# Fitting a minibinder to the active site of thioredoxin

The surface around thioredoxin's active site poses a mixed chemical problem. Exposed tryptophan, proline and methionine side chains offer greasy patches to cover, but beside them lie charged arginines and loops whose backbone groups give up hydrogen bonds to water when buried. A binder has to accommodate all of these in a small area.

The target sequence: MSATPQVSDASFKEDVLDSELPVLVDFWAPWCGPCRMVAPVVDEISQQYEGKVKVVKLNTDENPNTASQYGIRSIPTLMIFKGGQRVDMVVGAVPKTTLASTLEKYL

The starting minibinder, 80 residues long: LEEKLKRVLDFVYELYERFGEEPDFEVNRGRDAFGEPVAQIFIKAPHAEEFRKAIKKRFDVDVYAFVMDGEGYVIVDVTE

Predicted structure:
Amino acid sequence: MSATPQVSDASFKEDVLDSELPVLVDFWAPWCGPCRMVAPVVDEISQQYEGKVKVVKLNTDENPNTASQYGIRSIPTLMIFKGGQRVDMVVGAVPKTTLASTLEKYL
Amino acid sequence: LEEKLKRVLDFVYELYERFGEEPDFEVNRGRDAFGEPVAQIFIKAPHAEEFRKAIKKRFDVDVYAFVMDGEGYVIVDVTE
Repeated sequence: MSATPQVSDASFKEDVLDSELPVLVDFWAPWCGPCRMVAPVVDEISQQYEGKVKVVKLNTDENPNTASQYGIRSIPTLMIFKGGQRVDMVVGAVPKTTLASTLEKYL
Repeated sequence: LEEKLKRVLDFVYELYERFGEEPDFEVNRGRDAFGEPVAQIFIKAPHAEEFRKAIKKRFDVDVYAFVMDGEGYVIVDVTE
């Protein structure tokens, strides 16, 4: 379905926190209707920013430790990490243009 | 959770009636990051921002409105 790679509680440090690029993390779960709507937006952003932003997904049902560590109460939630730290967050669904504008702040 | 969900859904039906619209929503049940039950109401409505404001005013819930492909939507997260 999605070409966007998944990360886990076990891989989060290496795949997100240690990344040399800014990382966009899509927090989602299978039961979440609007998460399915956001998935193609995230895929388009991944293609548009290839080489500039690393885009990954985290299933909150399967990876509750990371989700609770970052206080995920609502999904979808899109978080931006840079230099090992959360620098921005979007809760709920947003259009591609809003997400792109948000990411541009950290390039 | 179920009693609060019912009260919120009753109000969502009232909002559809108020705006002369046919109900078009789904309810999905899951758990938050802390293992607590959550019900997500995913609403499609041309008057999404009015739905969001009215729901937020009446209930202590997280609620978001957005537009995608020219259609209005509201997400309501109902918890205990």

The binder lays a four-stranded sheet across the target's Trp31, Pro34 and Met37, reaching the neighboring loops around Ser74 and Val91. Each candidate mutates the baseline, meaning the best design so far. All structures and outcomes here are computed predictions, and nothing has been measured.

## Threonine 79 to valine

Changing threonine 79 to valine leaves predicted affinity about the same. Neither side chain keeps hold of the target from this binder loop, so replacing a hydroxyl with a methyl has little to act on. The starting design remains the baseline.

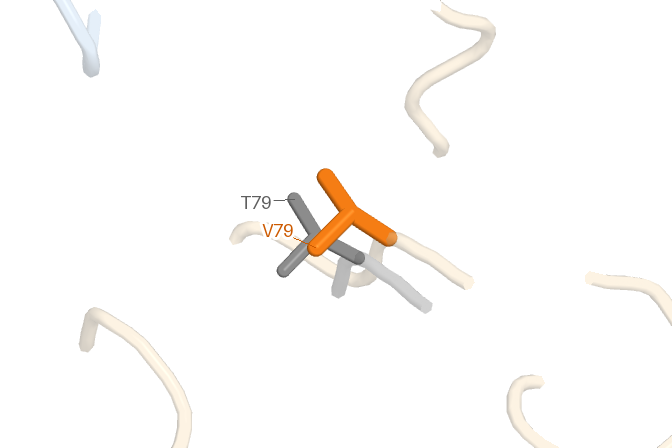
Threonine 79 to valine, with the old side chain gray and the new one orange; target residues, blue in these close-ups, are too distant to appear here. Here and below, any dashes link polar atoms that lie close in one sampled model; the text counts only contacts that most of the models share.

## Methionine 68 to tyrosine

With methionine 68 mutated to tyrosine, computed binding holds level. On the binder's third strand, methionine rests against the target's Met37, and the ring also reaches Val41, Ala93, Val94 and Pro95. Elsewhere, binder Asp77 gains packing against target Ser74, while binder Phe66 leaves Met37. The wider footprint brings no net benefit, and methionine stays.

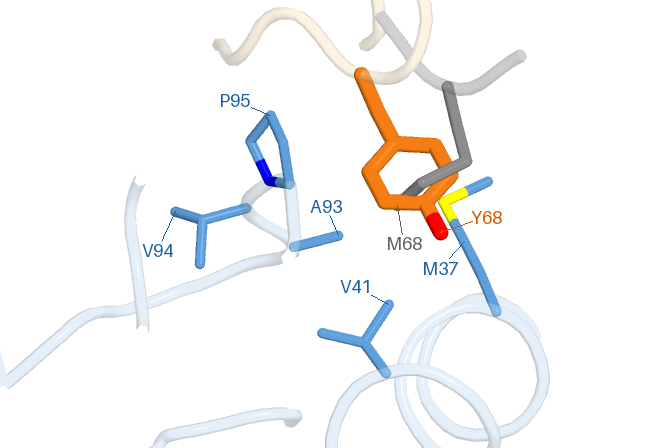
Methionine 68 to tyrosine, with target Met37, Val41, Ala93, Val94 and Pro95.

## Arginine 31 to proline and phenylalanine 42 to glycine

This candidate combines arginine 31 to proline with phenylalanine 42 to glycine, and it is predicted to bind far worse. In the baseline, first-strand Arg31 grazes target Trp31 and Asp61, while second-strand Phe42 covers target Gly33, Pro34 and Met37. The mutant cannot be placed reliably. Proline may disrupt the strand and glycine removes a hydrophobic cover, but their effects cannot be separated. Both are dropped.

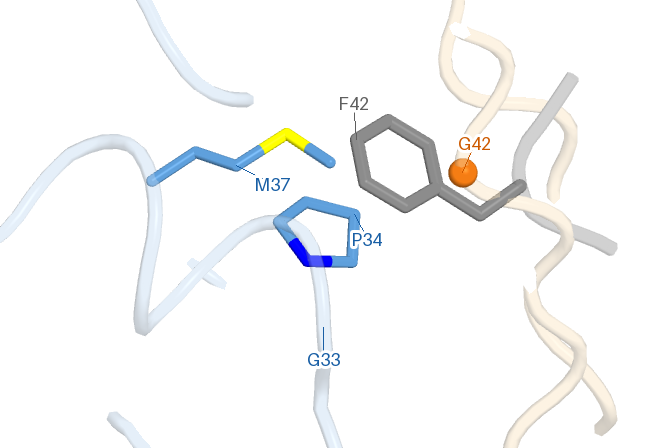
Phenylalanine 42 to glycine, with target Gly33, Pro34 and Met37.

## Asparagine 28 to arginine

Mutating asparagine 28 to arginine decreases predicted affinity sharply. Asn28, on the binder's first strand, lies against target Trp31. With arginine there is no dependable model of the complex, so it is only a guess that a long, charged chain fits poorly here. Asparagine stays.

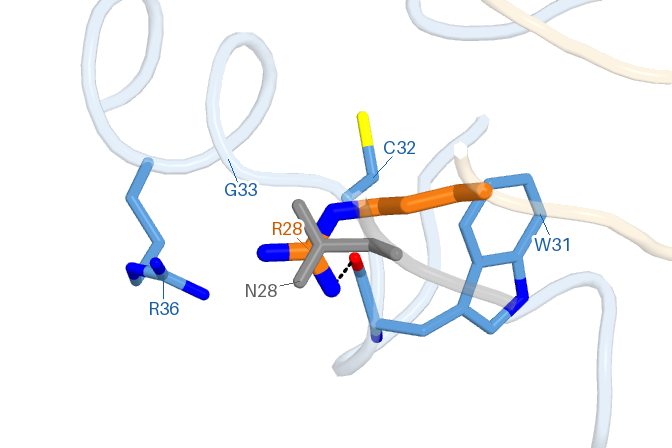
Asparagine 28 to arginine, with target Trp31, Cys32, Gly33 and Arg36.

## Tyrosine 64 to phenylalanine

Tyrosine 64 to phenylalanine makes little difference to computed binding. Either ring reaches from the third strand to target Ser74 and Val91, suggesting that the hydroxyl contributes little. The baseline keeps tyrosine.

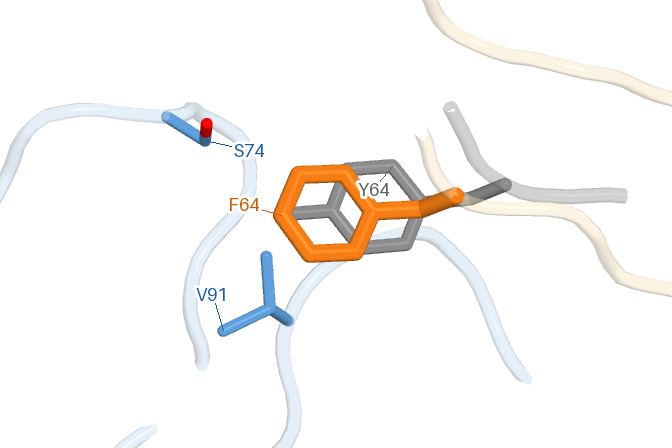
Tyrosine 64 to phenylalanine, with target Ser74 and Val91.

## Phenylalanine 34 to tyrosine and aspartate 77 to asparagine

Together, phenylalanine 34 to tyrosine and aspartate 77 to asparagine leave predicted affinity essentially unchanged. The binder's loop ring still meets target Ser68 and now also Arg73. On the fourth strand, asparagine preserves aspartate's hydrogen bond to target Ser74, so that bond appears not to need a charge. Neither mutation is kept.

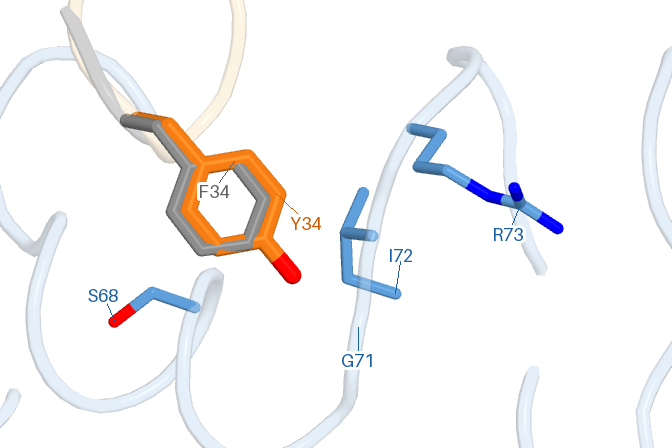
Phenylalanine 34 to tyrosine, with target Ser68, Gly71, Ile72 and Arg73.

## Isoleucine 75 to glutamine

When the binder's isoleucine 75 changes to glutamine, predicted affinity increases. This fourth-strand position keeps its packing against target Pro34 and adds a hydrogen bond to the backbone of the target's own Ile75. The amide probably helps by satisfying a polar group that a hydrocarbon cannot. This candidate becomes the baseline.

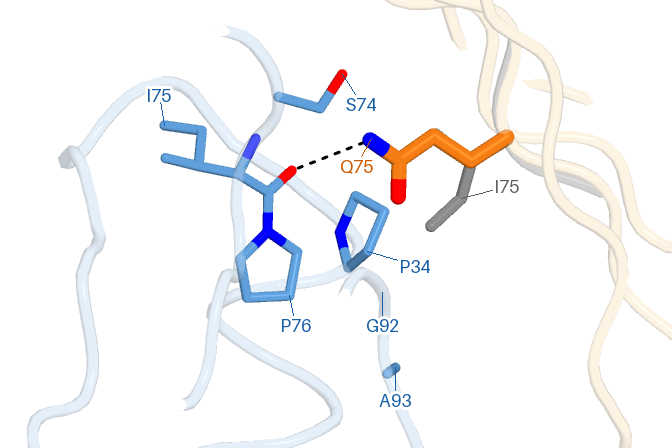
Binder isoleucine 75 to glutamine, with target Pro34, Ser74, Ile75 and Pro76.

## Glutamate 17 to arginine and phenylalanine 42 to leucine

Pairing glutamate 17 to arginine with phenylalanine 42 to leucine makes computed binding go up. Position 17, in the binder's first helix, has no lasting contact with the target in either form. Leu42 covers target Gly33, Pro34 and Met37 as the ring did, while binder Met68 loses a contact with target Pro95. Leucine may fit more comfortably, or the charge reversal may act indirectly; the contacts do not settle it. Both mutations enter the baseline.

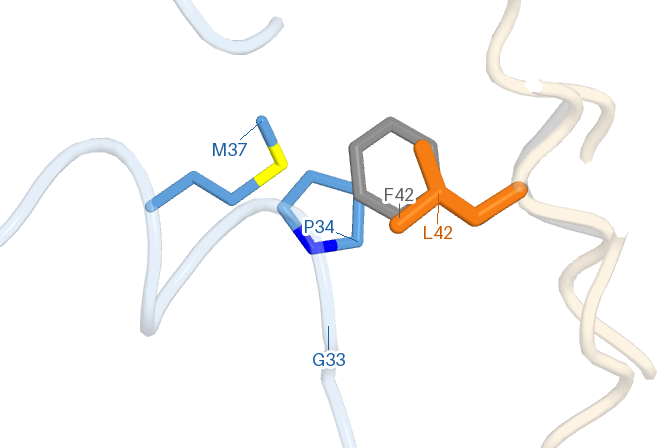
Phenylalanine 42 to leucine, with target Gly33, Pro34 and Met37.

## Tyrosine 73 to glutamine

After tyrosine 73 is mutated to glutamine, predicted affinity is much lower. Both residues touch target Met37 from the fourth strand, so the contacts alone do not explain the drop. Aromatic rings associate well with methionine's sulfur and methyl group, and a flexible amide may be a poor substitute. Tyrosine remains.

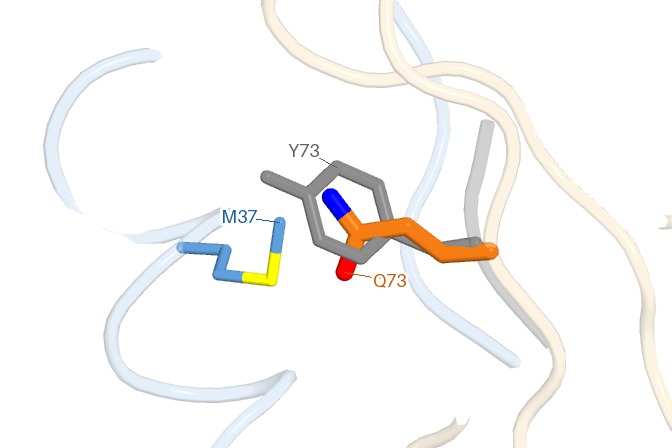
Tyrosine 73 to glutamine, with target Met37.

## Asparagine 28 to valine

The candidate carrying asparagine 28 to valine is predicted to bind much worse. Valine still meets target Trp31, but binder Glu26 loses its salt bridge to target Arg36, and binder Leu42 lifts away from target Gly33 and Met37. A branched, nonpolar residue may shift how this part of the sheet sits. Given the arginine result too, the site seems to prefer a compact polar group, and asparagine is retained.

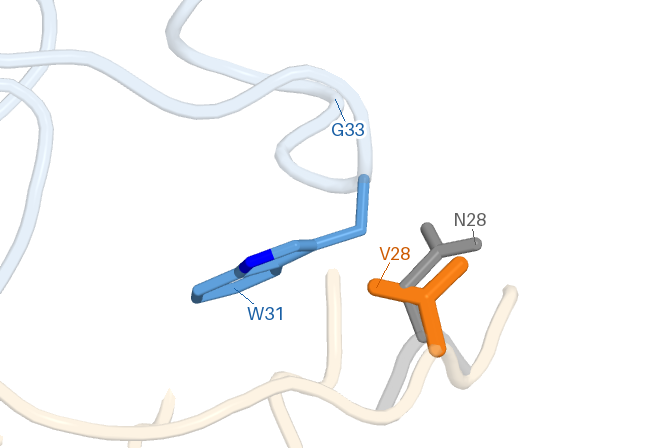
Asparagine 28 to valine, with target Trp31 and Gly33.

## Leucine 42 to valine

Shortening leucine 42 to valine scarcely moves computed binding. Valine keeps target Pro34 but no longer reaches Gly33 or Met37, and binder Asp32 and Phe34 lose their salt bridge and packing, respectively, with target Arg73. Binder Phe66 gains contact with Pro34, which may compensate. Leucine stays in the baseline.

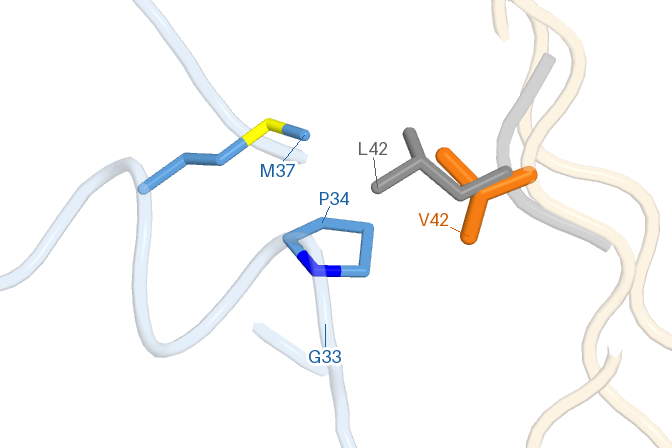
Leucine 42 to valine, with target Gly33, Pro34 and Met37.

## Tyrosine 64 to arginine

With tyrosine 64 changed to arginine, predicted affinity is higher. In the baseline, tyrosine touches target Ser74 and Val91 and hydrogen bonds to the serine. Arginine retains only Val91, while binder Asn28 gains a hydrogen bond to the backbone of target Trp31. Arginine forms no salt bridge, so the benefit may come from a small resettling of the sheet, with its long hydrocarbon stem preserving the packing. The mutation is carried forward.

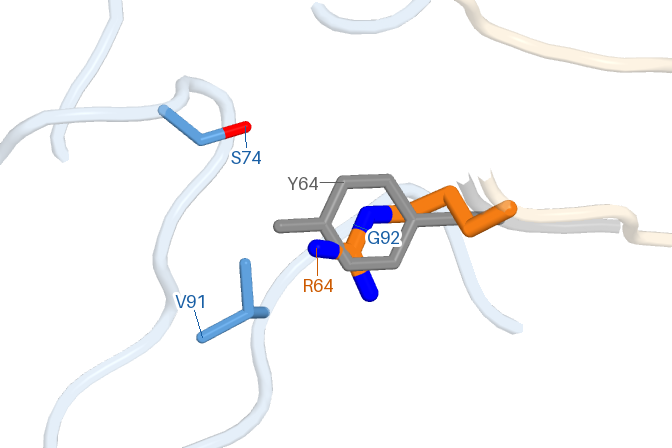
Tyrosine 64 to arginine, with target Ser74, Val91 and Gly92.

## Methionine 68 to arginine

Methionine 68 to arginine sends computed binding down. Arginine still lies against target Met37 and even adds a hydrogen bond to its backbone. Since methionine and tyrosine fare alike here, the likely cost is placing a charge beside a largely hydrophobic patch. Methionine is kept.

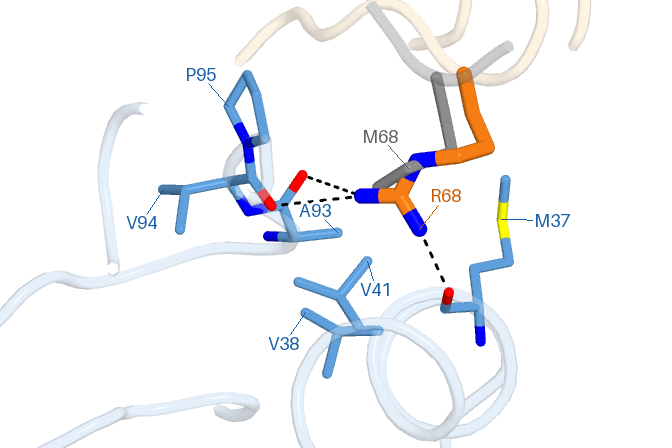
Methionine 68 to arginine, with target Met37, Val38, Val41 and Pro95.

## Arginine 64 to glutamate

On changing arginine 64 to glutamate, predicted affinity decreases. The packing against target Val91 disappears with nothing stable in its place, and binder Gln40 loses touch with target Cys32. Shorter reach, reversed charge or both could be responsible. The baseline is unchanged.

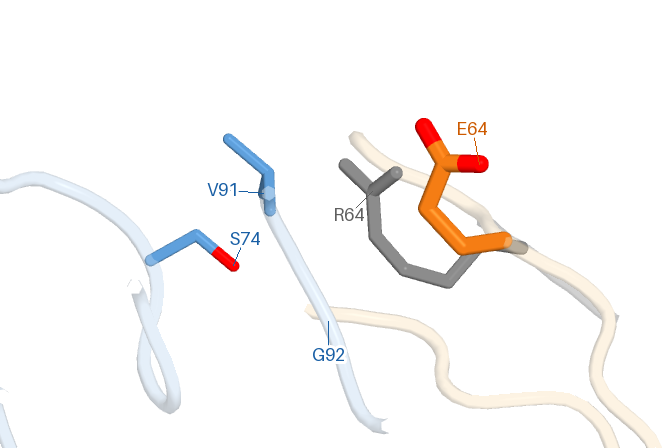
Arginine 64 to glutamate, with target Ser74, Val91 and Gly92.

## Arginine 64 to asparagine

Arginine 64 to asparagine gives a candidate that is predicted to bind worse. Asparagine only brushes target Val91 and Gly92. A neutral residue also falls short, so negative charge is unlikely to be the whole problem. Reaching Val91 seems useful, although the aromatic rings reach it too and do not match arginine, which stays.

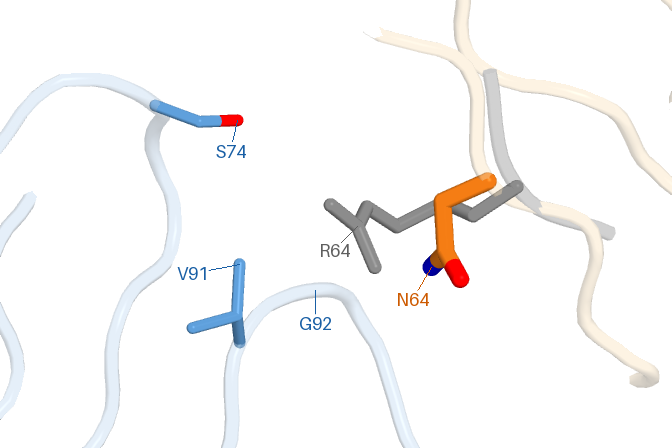
Arginine 64 to asparagine, with target Ser74, Val91 and Gly92.

## Glycine 30 to tyrosine

When glycine 30 is mutated to tyrosine, computed binding goes down steeply. Glycine, on the first strand, only skims target Trp31. Tyrosine presses against it and hydrogen bonds to the backbone of target Arg73, while binder Asp32 and Ala33 gain contacts with target Arg73 and Ile72, respectively.

However, binder Val38 loses target Trp31, binder Gln40 loses target Cys32, and binder Phe34 loses target Ser68. The ring appears to win its contacts by displacing a better arrangement. Glycine remains.

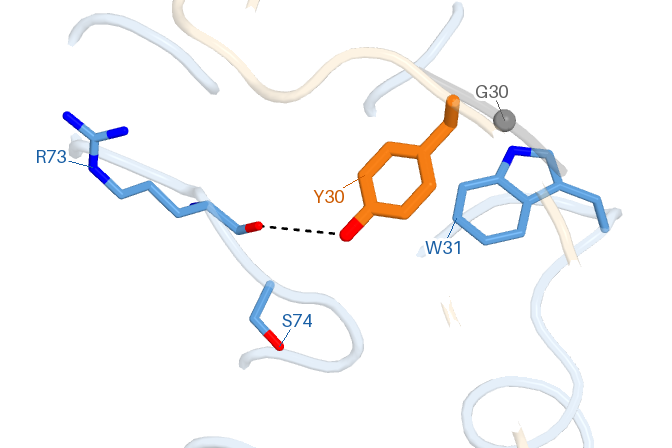
Glycine 30 to tyrosine, with target Trp31, Arg73 and Ser74.

## Phenylalanine 34 to tyrosine

Tried alone, phenylalanine 34 to tyrosine leaves predicted affinity roughly where it was. Both rings rest on target Ser68 and Arg73, and tyrosine adds a hydrogen bond to the Ser68 backbone. That bond may merely replace one with water. The mutation is not adopted.

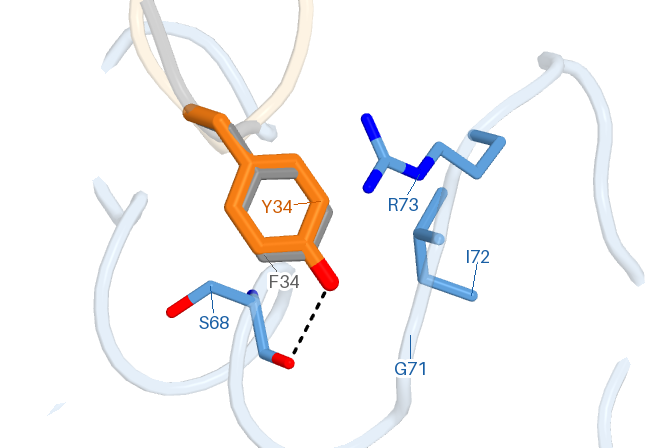
Phenylalanine 34 to tyrosine, with target Ser68, Gly71, Ile72 and Arg73.

## Glycine 30 to serine and leucine 42 to alanine

With glycine 30 to serine and leucine 42 to alanine combined, predicted affinity is far lower. Ser30 settles against target Trp31 and, as with tyrosine, binder Val38 loses that contact. Ala42 reaches only target Pro34, which binder Phe66 now also touches. Binder Gln40 loses both its packing against target Cys32 and its hydrogen bond to the Gly33 backbone. Crowding at position 30 and thin coverage at 42 are both plausible causes, and neither mutation is kept.

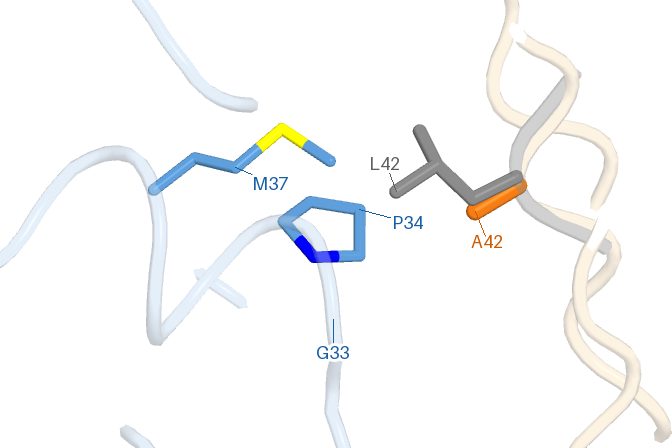
Leucine 42 to alanine, with target Gly33, Pro34 and Met37.

## Glutamine 75 to tryptophan

Mutating glutamine 75 to tryptophan decreases predicted affinity greatly. The indole spreads over target Pro34, Ile75, Pro76, Val91 and Gly92, but the hydrogen bond to the Ile75 backbone is gone. As the comparison with isoleucine also suggests, nonpolar contact seems not to replace that bond, and the bulk may add strain. Glutamine stays.

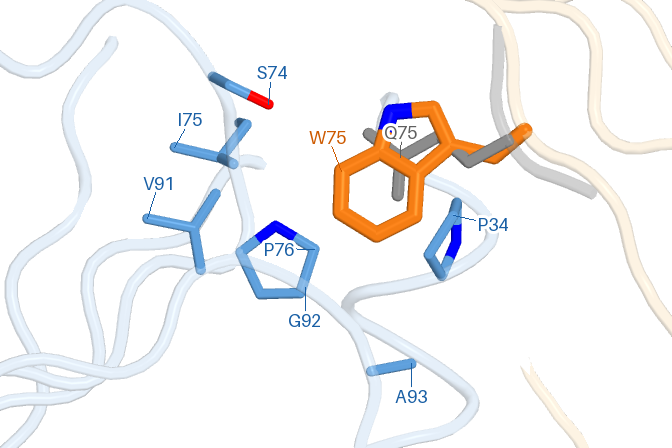
Binder glutamine 75 to tryptophan, with target Pro34, Ile75, Pro76, Val91 and Gly92.

## The final design

The best design carries isoleucine 75 to glutamine, glutamate 17 to arginine, phenylalanine 42 to leucine and tyrosine 64 to arginine. It is predicted to bind far better than the starting design, and its interface is modelled with confidence.

Its sequence: LEEKLKRVLDFVYELYRRFGEEPDFEVNRGRDAFGEPVAQILIKAPHAEEFRKAIKKRFDVDVRAFVMDGEGYVQVDVTE

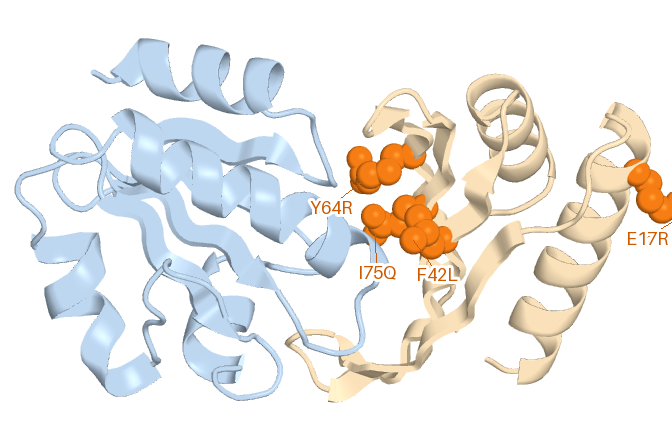
The final complex, with the target pale blue, the binder pale orange and the side chains that differ from the start shown as orange spheres.

## What thioredoxin wants from a binder

The predictions favor amide side chains that meet the target's exposed backbone. Binder Asn28 hydrogen bonds to target Trp31, binder Gln40 to target Gly33 and Ile75, and binder Gln75 to target Ile75. Around them, binder Glu26 and Asp32 form salt bridges with target Arg36 and Arg73, although these acids and Gln40 are never mutated, so their importance is inferred from the structure.

Around the target's Pro34 and Met37, the predictions favor hydrophobic cover from the binder: leucine or valine at 42, tyrosine at 73, and methionine or tyrosine at 68, alongside Phe66. Next to target Trp31, glycine at binder position 30 appears to leave room for the binder's Val38 to pack. At position 64, facing target Val91, arginine does best of the residues tried.

The choices to avoid, by these predictions, are bulk at binder position 30, arginine or valine at 28, arginine at 68, glutamine at 73, tryptophan at 75 and shorter polar residues at 64. Extra contacts alone do not reliably raise predicted affinity, which is highest when the backbone hydrogen bonds and the hydrophobic packing around them hold together.